Biochemist: How does an antibody grip a surface where exposed hydrophobic side chains sit beside a cluster of carboxylates? That is the problem at this site on a nucleotidyltransferase family protein from Hydrogenimonas.

The target is: MAYLKSIKPDLKKKGIVTIALFGSYAKGDTSVYSDIDIAIKKEREFLKRFSPYDYFSTLNALRNDLVRHFHRPVDIFDLDSASPIKNIIEKEMIDA

The starting Fv is: VH: EVQLQQSGPELVKPGASVKVSCKASGYTSRRYEMYWVKQSHGKSLEWIGYIIPIYGLISYNQKFKGKATLTVDKSSSTAFMHLNSLTSEDSAVYYCARLRLAIDNRPDYWGQGTSVTVSS VL: DIVLTQSPASLAVSLGQRATISCKASQSVTLGVISDLNWYQQKPGQPPKLLIYAAFLLQSAIPARFSGSGSGTDFTLNIHPVQEEDAATYYCQQSYKNTMTFGGGTKLEIK

Backbone model:
Amino acid sequence: MAYLKSIKPDLKKKGIVTIALFGSYAKGDTSVYSDIDIAIKKEREFLKRFSPYDYFSTLNALRNDLVRHFHRPVDIFDLDSASPIKNIIEKEMIDA
Amino acid sequence: EVQLQQSGPELVKPGASVKVSCKASGYTSRRYEMYWVKQSHGKSLEWIGYIIPIYGLISYNQKFKGKATLTVDKSSSTAFMHLNSLTSEDSAVYYCARLRLAIDNRPDYWGQGTSVTVSS
Amino acid sequence: DIVLTQSPASLAVSLGQRATISCKASQSVTLGVISDLNWYQQKPGQPPKLLIYAAFLLQSAIPARFSGSGSGTDFTLNIHPVQEEDAATYYCQQSYKNTMTFGGGTKLEIK
């Protein structure tokens, strides 16, 4: 959580306004092999400032940074997507 | 590296059942999201369903509801697809594929395929 | 279900030239910045191989001669320059709202 809070200002500059932890790490049910599940949300009207290419570049860099920091596989989920697990994620996530 | 190993070919009679296995290796055991596809000879790929066991979610193509049942055995890192009441129309190659649930849901790594032949 | 219509059904392209394959969706597969449209290559006796995801992103270890473009309902796969090993069937596939239908396929032959 502390690291996620520390990177939020840089993420806001790149149009990412929410970063949250969910899954086993949010529940406190972790092991050395647990993946880190991250949920993000974009700013309103993201396409006014950023291209789809900018978005995927930002997320790839974020994933790589988190993998480097936590030494775990990281999955990033976009809360603005139409995913069937969105409601589950929103109930269990912990905002940084 | 992610590897998906499927069970071998099946030759079965009409009305029988078959259980196709898909064993995963090379990634964490907590990621058993699995996508299943049918490919009849000379035809396109047709999705069957997917399973997300960590959230208790199973989704089926309406065409395959009642035909296919998806399960996962976490202790063996193996996904299963059970096909019942087989007819000649069920003869196909069946694939499993790892379903990425990240920002761009995609089947990225595929098993080698399992041929199912229903002969009268 | 979202229907994906590929064209042409088959094409023959000279070595070194450009192959262009179209995929049209019956409804948009784009939500904001994300287009849930993927491209696969399949050779006889093999599983599908992912080439392009999110309409334009190149999958790891896939040569840069493969490229994707489009958004909404109209998508294109380009192969340039075409090489002998590119003879295969190509499929578009959508994963919008986690319904995951495929196009009918496009067979590419090398003249």

Structural biologist: All the structures and binding changes here come from calculation, not experiment. Numbering is sequential along each chain, and residues not marked heavy or light are the target's. Initially, heavy Arg31 pairs with Asp35, Asp37 and Asp75, while heavy Ile103 and light CDR2 gather around target Phe56.

Biochemist: What does heavy Arg31Lys do?

Structural biologist: The prediction is about level, so the start remains our reference. Lysine keeps only the Asp37 salt bridge, suggesting that the others add little.

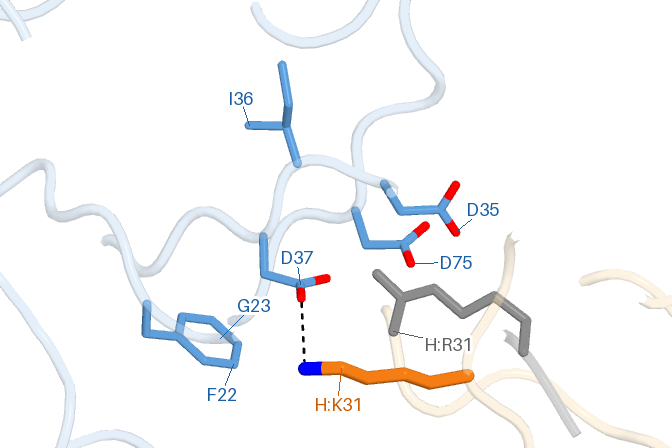
Heavy Arg31Lys is shown with the old side chain gray, the new one orange, and target residues including Asp35, Asp37 and Asp75 blue. Each close-up shows one of several predicted models, with close polar atoms joined by dashes; some don't hold up in repeat predictions, and the text doesn't count them.

Biochemist: And heavy Thr28Phe + heavy Tyr55Phe + light Gly32Phe?

Structural biologist: That variant comes out behind in the prediction. In the reference, heavy Thr28 hydrogen-bonds to Asp35, heavy Tyr55 rests against Ile85 and Ile88, and light Gly32 grazes Leu47. The variant cannot be placed reliably, so its contacts offer no explanation.

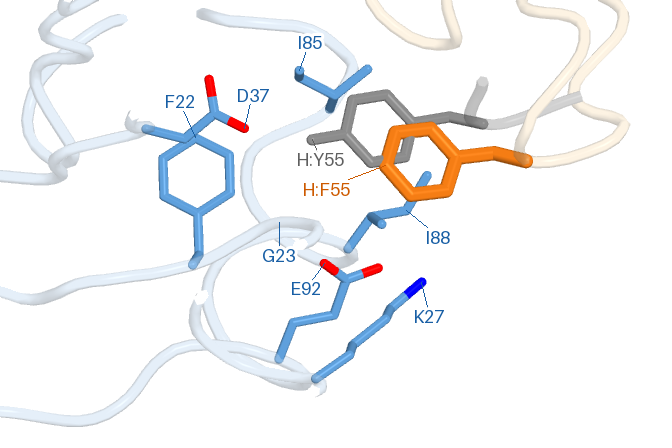
Heavy Tyr55Phe is shown with target Ile85, Ile88 and Glu92.

Biochemist: What about light Asp36His?

Structural biologist: It is a predicted gain and becomes the reference. This CDR1 aspartate has no stable contact, whereas histidine lies against Ala82 and hydrogen-bonds to its backbone. Heavy Asn105 bonds there too, though some hydrophobic contacts elsewhere disappear. A ring that can donate a hydrogen bond probably suits this loop better than a carboxylate.

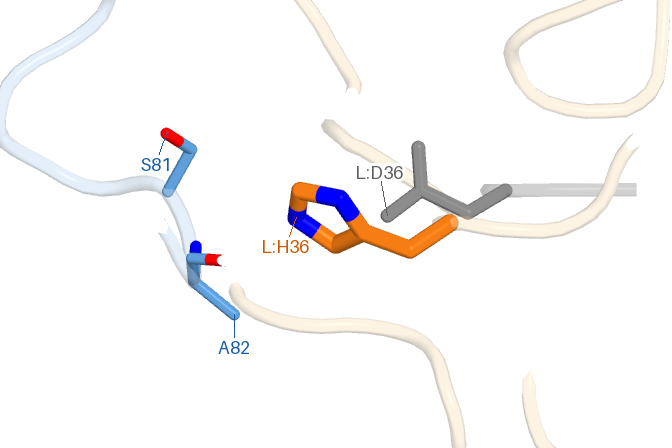
Light Asp36His is shown with target Ser81 and Ala82.

Biochemist: And light Leu57Pro?

Structural biologist: The calculation shows no real change, and the reference stays. Either side chain at this CDR2 position meets target Phe56, while surrounding contacts reshuffle.

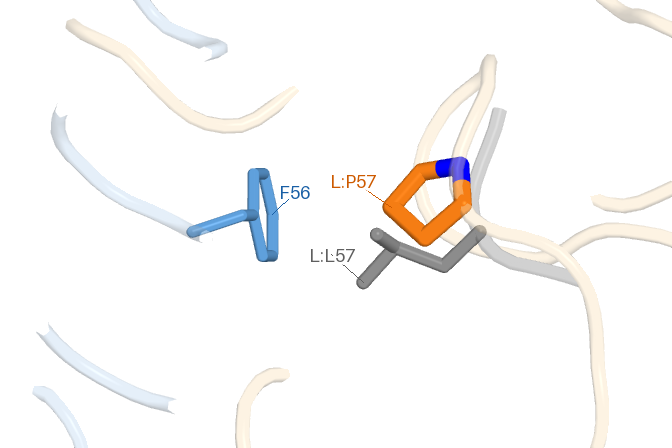
Light Leu57Pro is shown with target Phe56.

Biochemist: How does heavy Asp104Leu + light Val33Gly + light Lys97Gly fare?

Structural biologist: It is favored by the calculation and becomes the reference. Light 33 gives up its packing around Leu47 and Pro52, but neighboring light Gly32 gains a backbone hydrogen bond to Lys42. Light 97 keeps its backbone bond to Ala82. Neither residue at heavy 104 has a settled contact here. Glycine may let the loops adjust, or removing a carboxylate may help near an acidic surface, but no substitution can be credited alone.

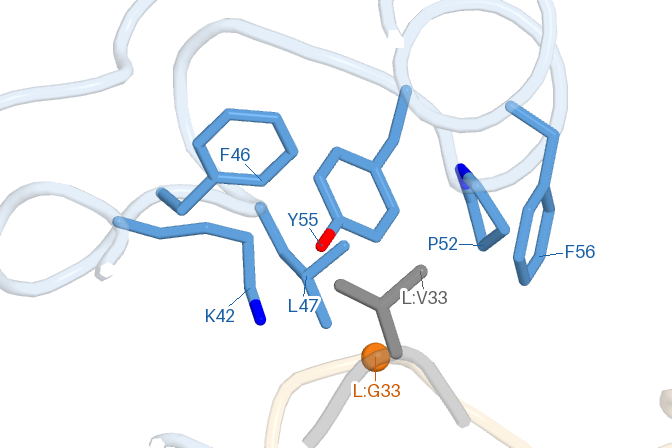
Light Val33Gly is shown with target Lys42, Leu47, Pro52 and Tyr55.

Biochemist: And light Leu31Met + light Leu57Pro + light Ser95Lys?

Structural biologist: This comes out ahead in the prediction, and all three join the reference. Methionine extends light 31's contact from Ala82 to Ser81 as well. Light 57 still meets target Phe56, and light 95 still only brushes Ala82. In heavy CDR3, Leu101 gains target Pro84 and Ile85, and heavy Ala102 gains Phe77, so the benefit may be partly indirect.

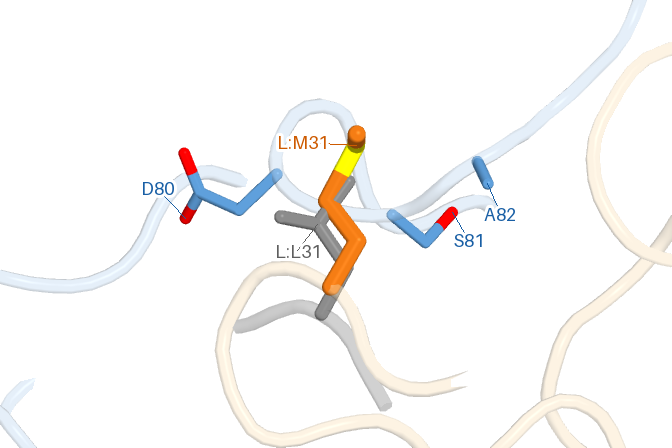
Light Leu31Met is shown with target Asp80, Ser81 and Ala82.

Biochemist: What of heavy Leu104Asp + heavy Arg106Asn + light Asn98Phe?

Structural biologist: A predicted loss. In the current reference, heavy Leu104 nestles against target Phe56, Leu59, Asn60 and Arg63. Aspartate pairs with Arg63 but sits near the like-charged Asp75. Heavy 106 loses its salt bridges to Asp35 and Asp75, while light Phe98 makes fuller contact with Pro84. Lost packing and charge repulsion are plausible causes.

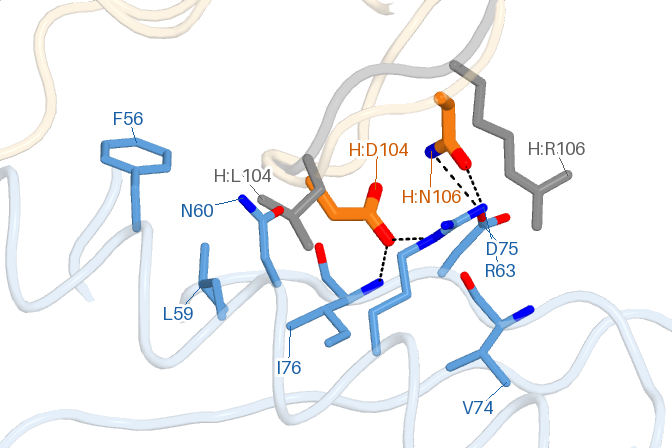
Heavy Leu104Asp + heavy Arg106Asn is shown with target Phe56, Arg63 and Asp75.

Biochemist: And heavy Arg31Tyr + light Ile34Val + light Lys95Asp?

Structural biologist: The calculation disfavors it. Tyrosine trades the Asp37 salt bridge for contact with Gly23 and a hydrogen bond to the Ser24 backbone. The shorter valine loses target Phe56, light Asp95 finds no partner, and heavy Arg106 loses its salt bridges. The blame cannot be apportioned.

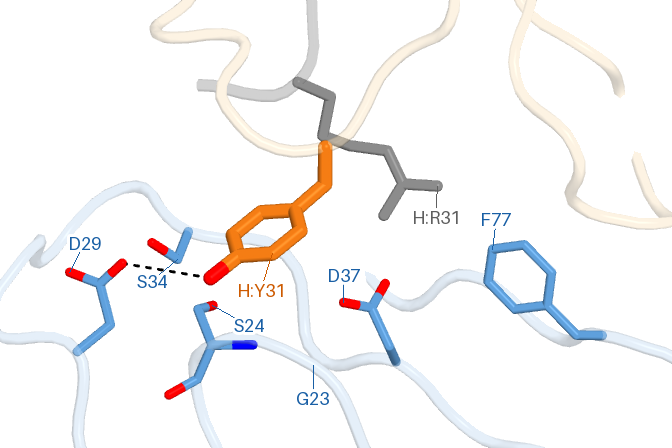
Heavy Arg31Tyr is shown with target Gly23, Ser24 and Asp37.

Biochemist: What about heavy Arg31Tyr + heavy Ile54Val + light Lys95Asp?

Structural biologist: It also falls behind in the prediction. Tyrosine loses Asp37 without a replacement, heavy 54 remains unengaged, and light 95 still skims Ala82. Heavy Ile103 also loses target Tyr55. The substitutions shared with the previous variant are suspects, though neither is isolated.

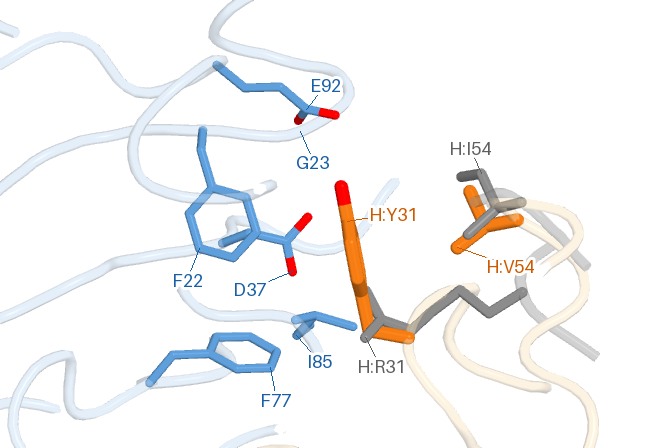
Heavy Arg31Tyr + heavy Ile54Val is shown near target Asp37, Phe77 and Ile85, with the old binder overlaid on the new pose.

Biochemist: And heavy Arg106Pro alone?

Structural biologist: It is roughly even in the calculation, so the reference keeps arginine. Proline gives up the bridges to Asp35 and Asp75 and makes no lasting contact. Those ion pairs may barely repay the cost of shedding water.

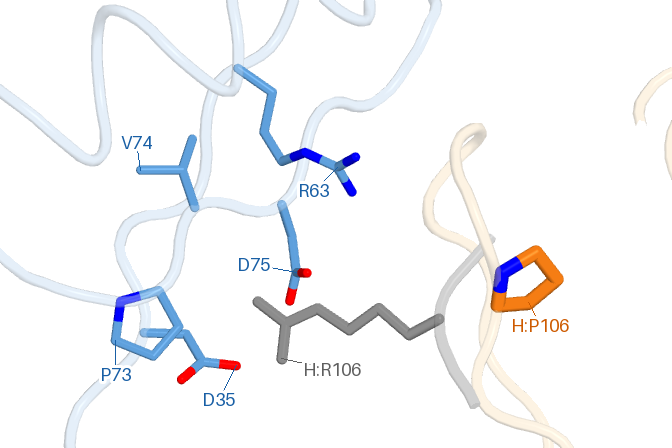
Heavy Arg106Pro is shown with target Asp35, Arg63 and Asp75.

Biochemist: What does heavy Leu101Asp do?

Structural biologist: It brings a large predicted loss. Leucine covers Phe77, Pro84 and Ile85, while aspartate hardly reaches Phe77. Heavy Leu104 also loses target Phe56. This nonpolar patch probably offers a carboxylate nothing to replace its hydration.

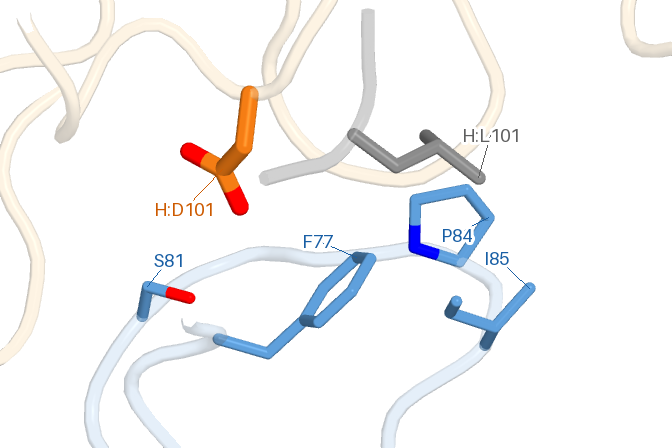
Heavy Leu101Asp is shown with target Phe77, Pro84 and Ile85.

Biochemist: And heavy Leu104Phe + light Ile34Val + light Phe56Leu?

Structural biologist: That variant is disfavored by the calculation. Heavy Phe104 reaches Ile76, but every substituted position lets go of target Phe56, and light Leu56 also loses target Tyr53. Shape seems to matter even when the side chains stay hydrophobic.

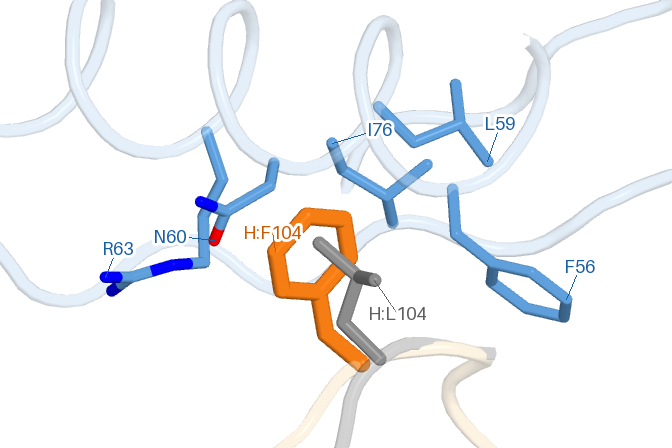
Heavy Leu104Phe is shown with target Phe56, Leu59, Arg63 and Ile76.

Biochemist: How about light Tyr53Met?

Structural biologist: It comes out far behind in the prediction. This framework tyrosine only grazes target Phe56, and methionine has no stable contact, which hardly explains so large an effect. However, heavy Leu104 and light Ile34 both lose target Phe56, and heavy Ile103 shifts its packing from Ile76 to Phe77. The tyrosine may brace the binding loops.

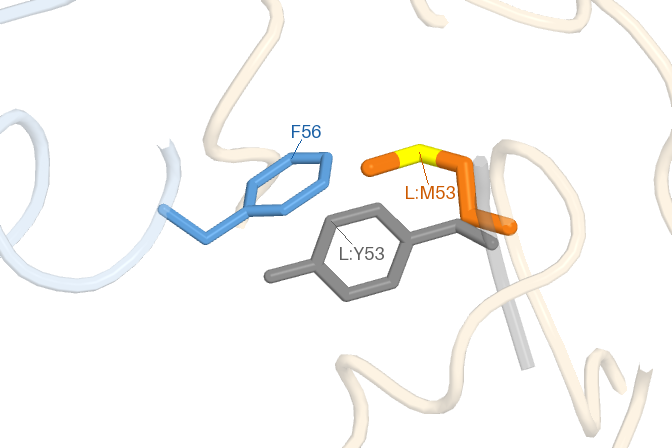
Light Tyr53Met is shown with target Phe56.

Biochemist: And heavy Ile103Phe + heavy Arg106Met + light Ala54Ile?

Structural biologist: The calculation strongly disfavors it. Heavy Ile103 fits among target Tyr55, Phe56, Leu59, Ile76 and Asp78, with a main-chain hydrogen bond to Ile76. Phenylalanine retains only Leu59. Heavy 106 loses its salt bridges, light 54 loses target Phe56, and heavy Leu101 slips off Phe77 and Pro84. Since heavy 106 tolerates proline, extra bulk at either of the other substituted positions is the likelier cause.

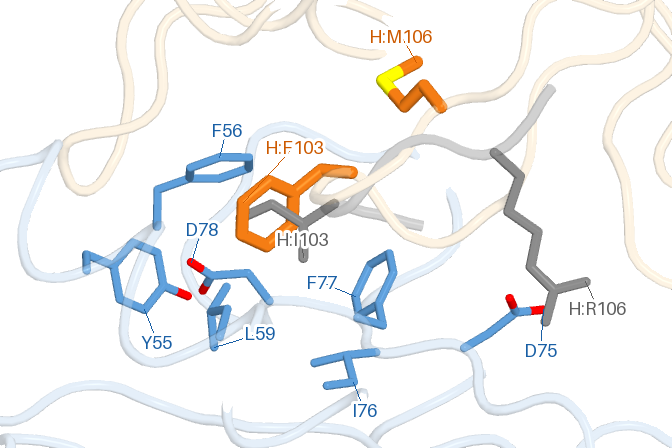
Heavy Ile103Phe + heavy Arg106Met is shown with target Phe56, Leu59, Asp75 and Ile76.

Biochemist: What about heavy Leu104Asp + light Met31Ser + light His36Asp?

Structural biologist: It gives a predicted loss. Heavy Asp104 again trades hydrophobic packing for an Arg63 salt bridge close to Asp75. Light Ser31 leaves Ala82 and bonds to the Asp80 backbone, while light Asp36 loses histidine's hydrogen bond to Ala82. Both aspartates reverse earlier accepted substitutions and probably contribute.

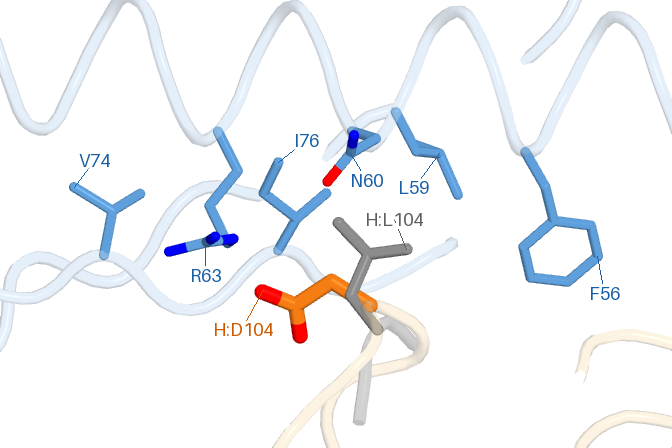
Heavy Leu104Asp is shown with target Phe56, Leu59, Asn60 and Arg63.

Biochemist: Which design is best overall?

Structural biologist: The one carrying heavy Asp104Leu together with light Leu31Met + Val33Gly + Asp36His + Leu57Pro + Ser95Lys + Lys97Gly. It comes out far ahead of the start in the prediction, with moderate confidence in the modelled interface.

Its sequence is: VH: EVQLQQSGPELVKPGASVKVSCKASGYTSRRYEMYWVKQSHGKSLEWIGYIIPIYGLISYNQKFKGKATLTVDKSSSTAFMHLNSLTSEDSAVYYCARLRLAILNRPDYWGQGTSVTVSS VL: DIVLTQSPASLAVSLGQRATISCKASQSVTMGGISHLNWYQQKPGQPPKLLIYAAFPLQSAIPARFSGSGSGTDFTLNIHPVQEEDAATYYCQQKYGNTMTFGGGTKLEIK

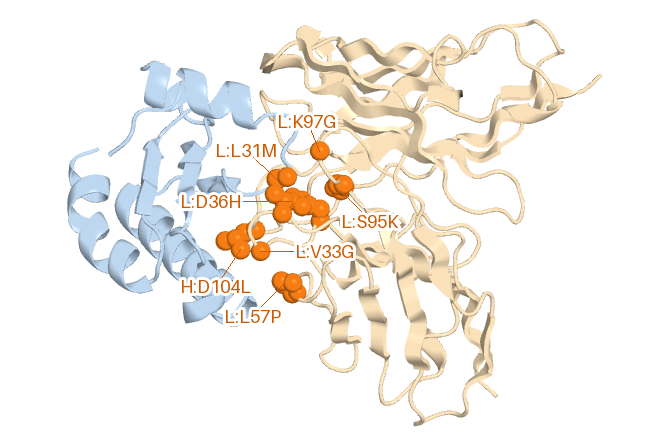
The whole final complex is shown with the target pale blue, the binder pale orange, and side chains that differ from the start as orange spheres.

Biochemist: So what does this target want from a binder?

Structural biologist: The predictions favor an aliphatic heavy CDR3: heavy Leu101 over Phe77, Pro84 and Ile85, heavy Ile103 bonded through its backbone to Ile76, and heavy Leu104 against the helix bearing target Phe56. Light Ile34, light Ala54 and light Phe56 surround that ring, apparently supported by light Tyr53. At the Ala82 loop, they favor light His36, which both packs and hydrogen-bonds.

Salt bridges to Asp35 and Asp75 look dispensable, although a positive residue at heavy 31 facing Asp37 may be worth keeping. The predictions argue against aspartate at heavy 101, light 36 and probably heavy 104, against methionine at light 53, and against combined changes in side-chain size that uncover target Phe56.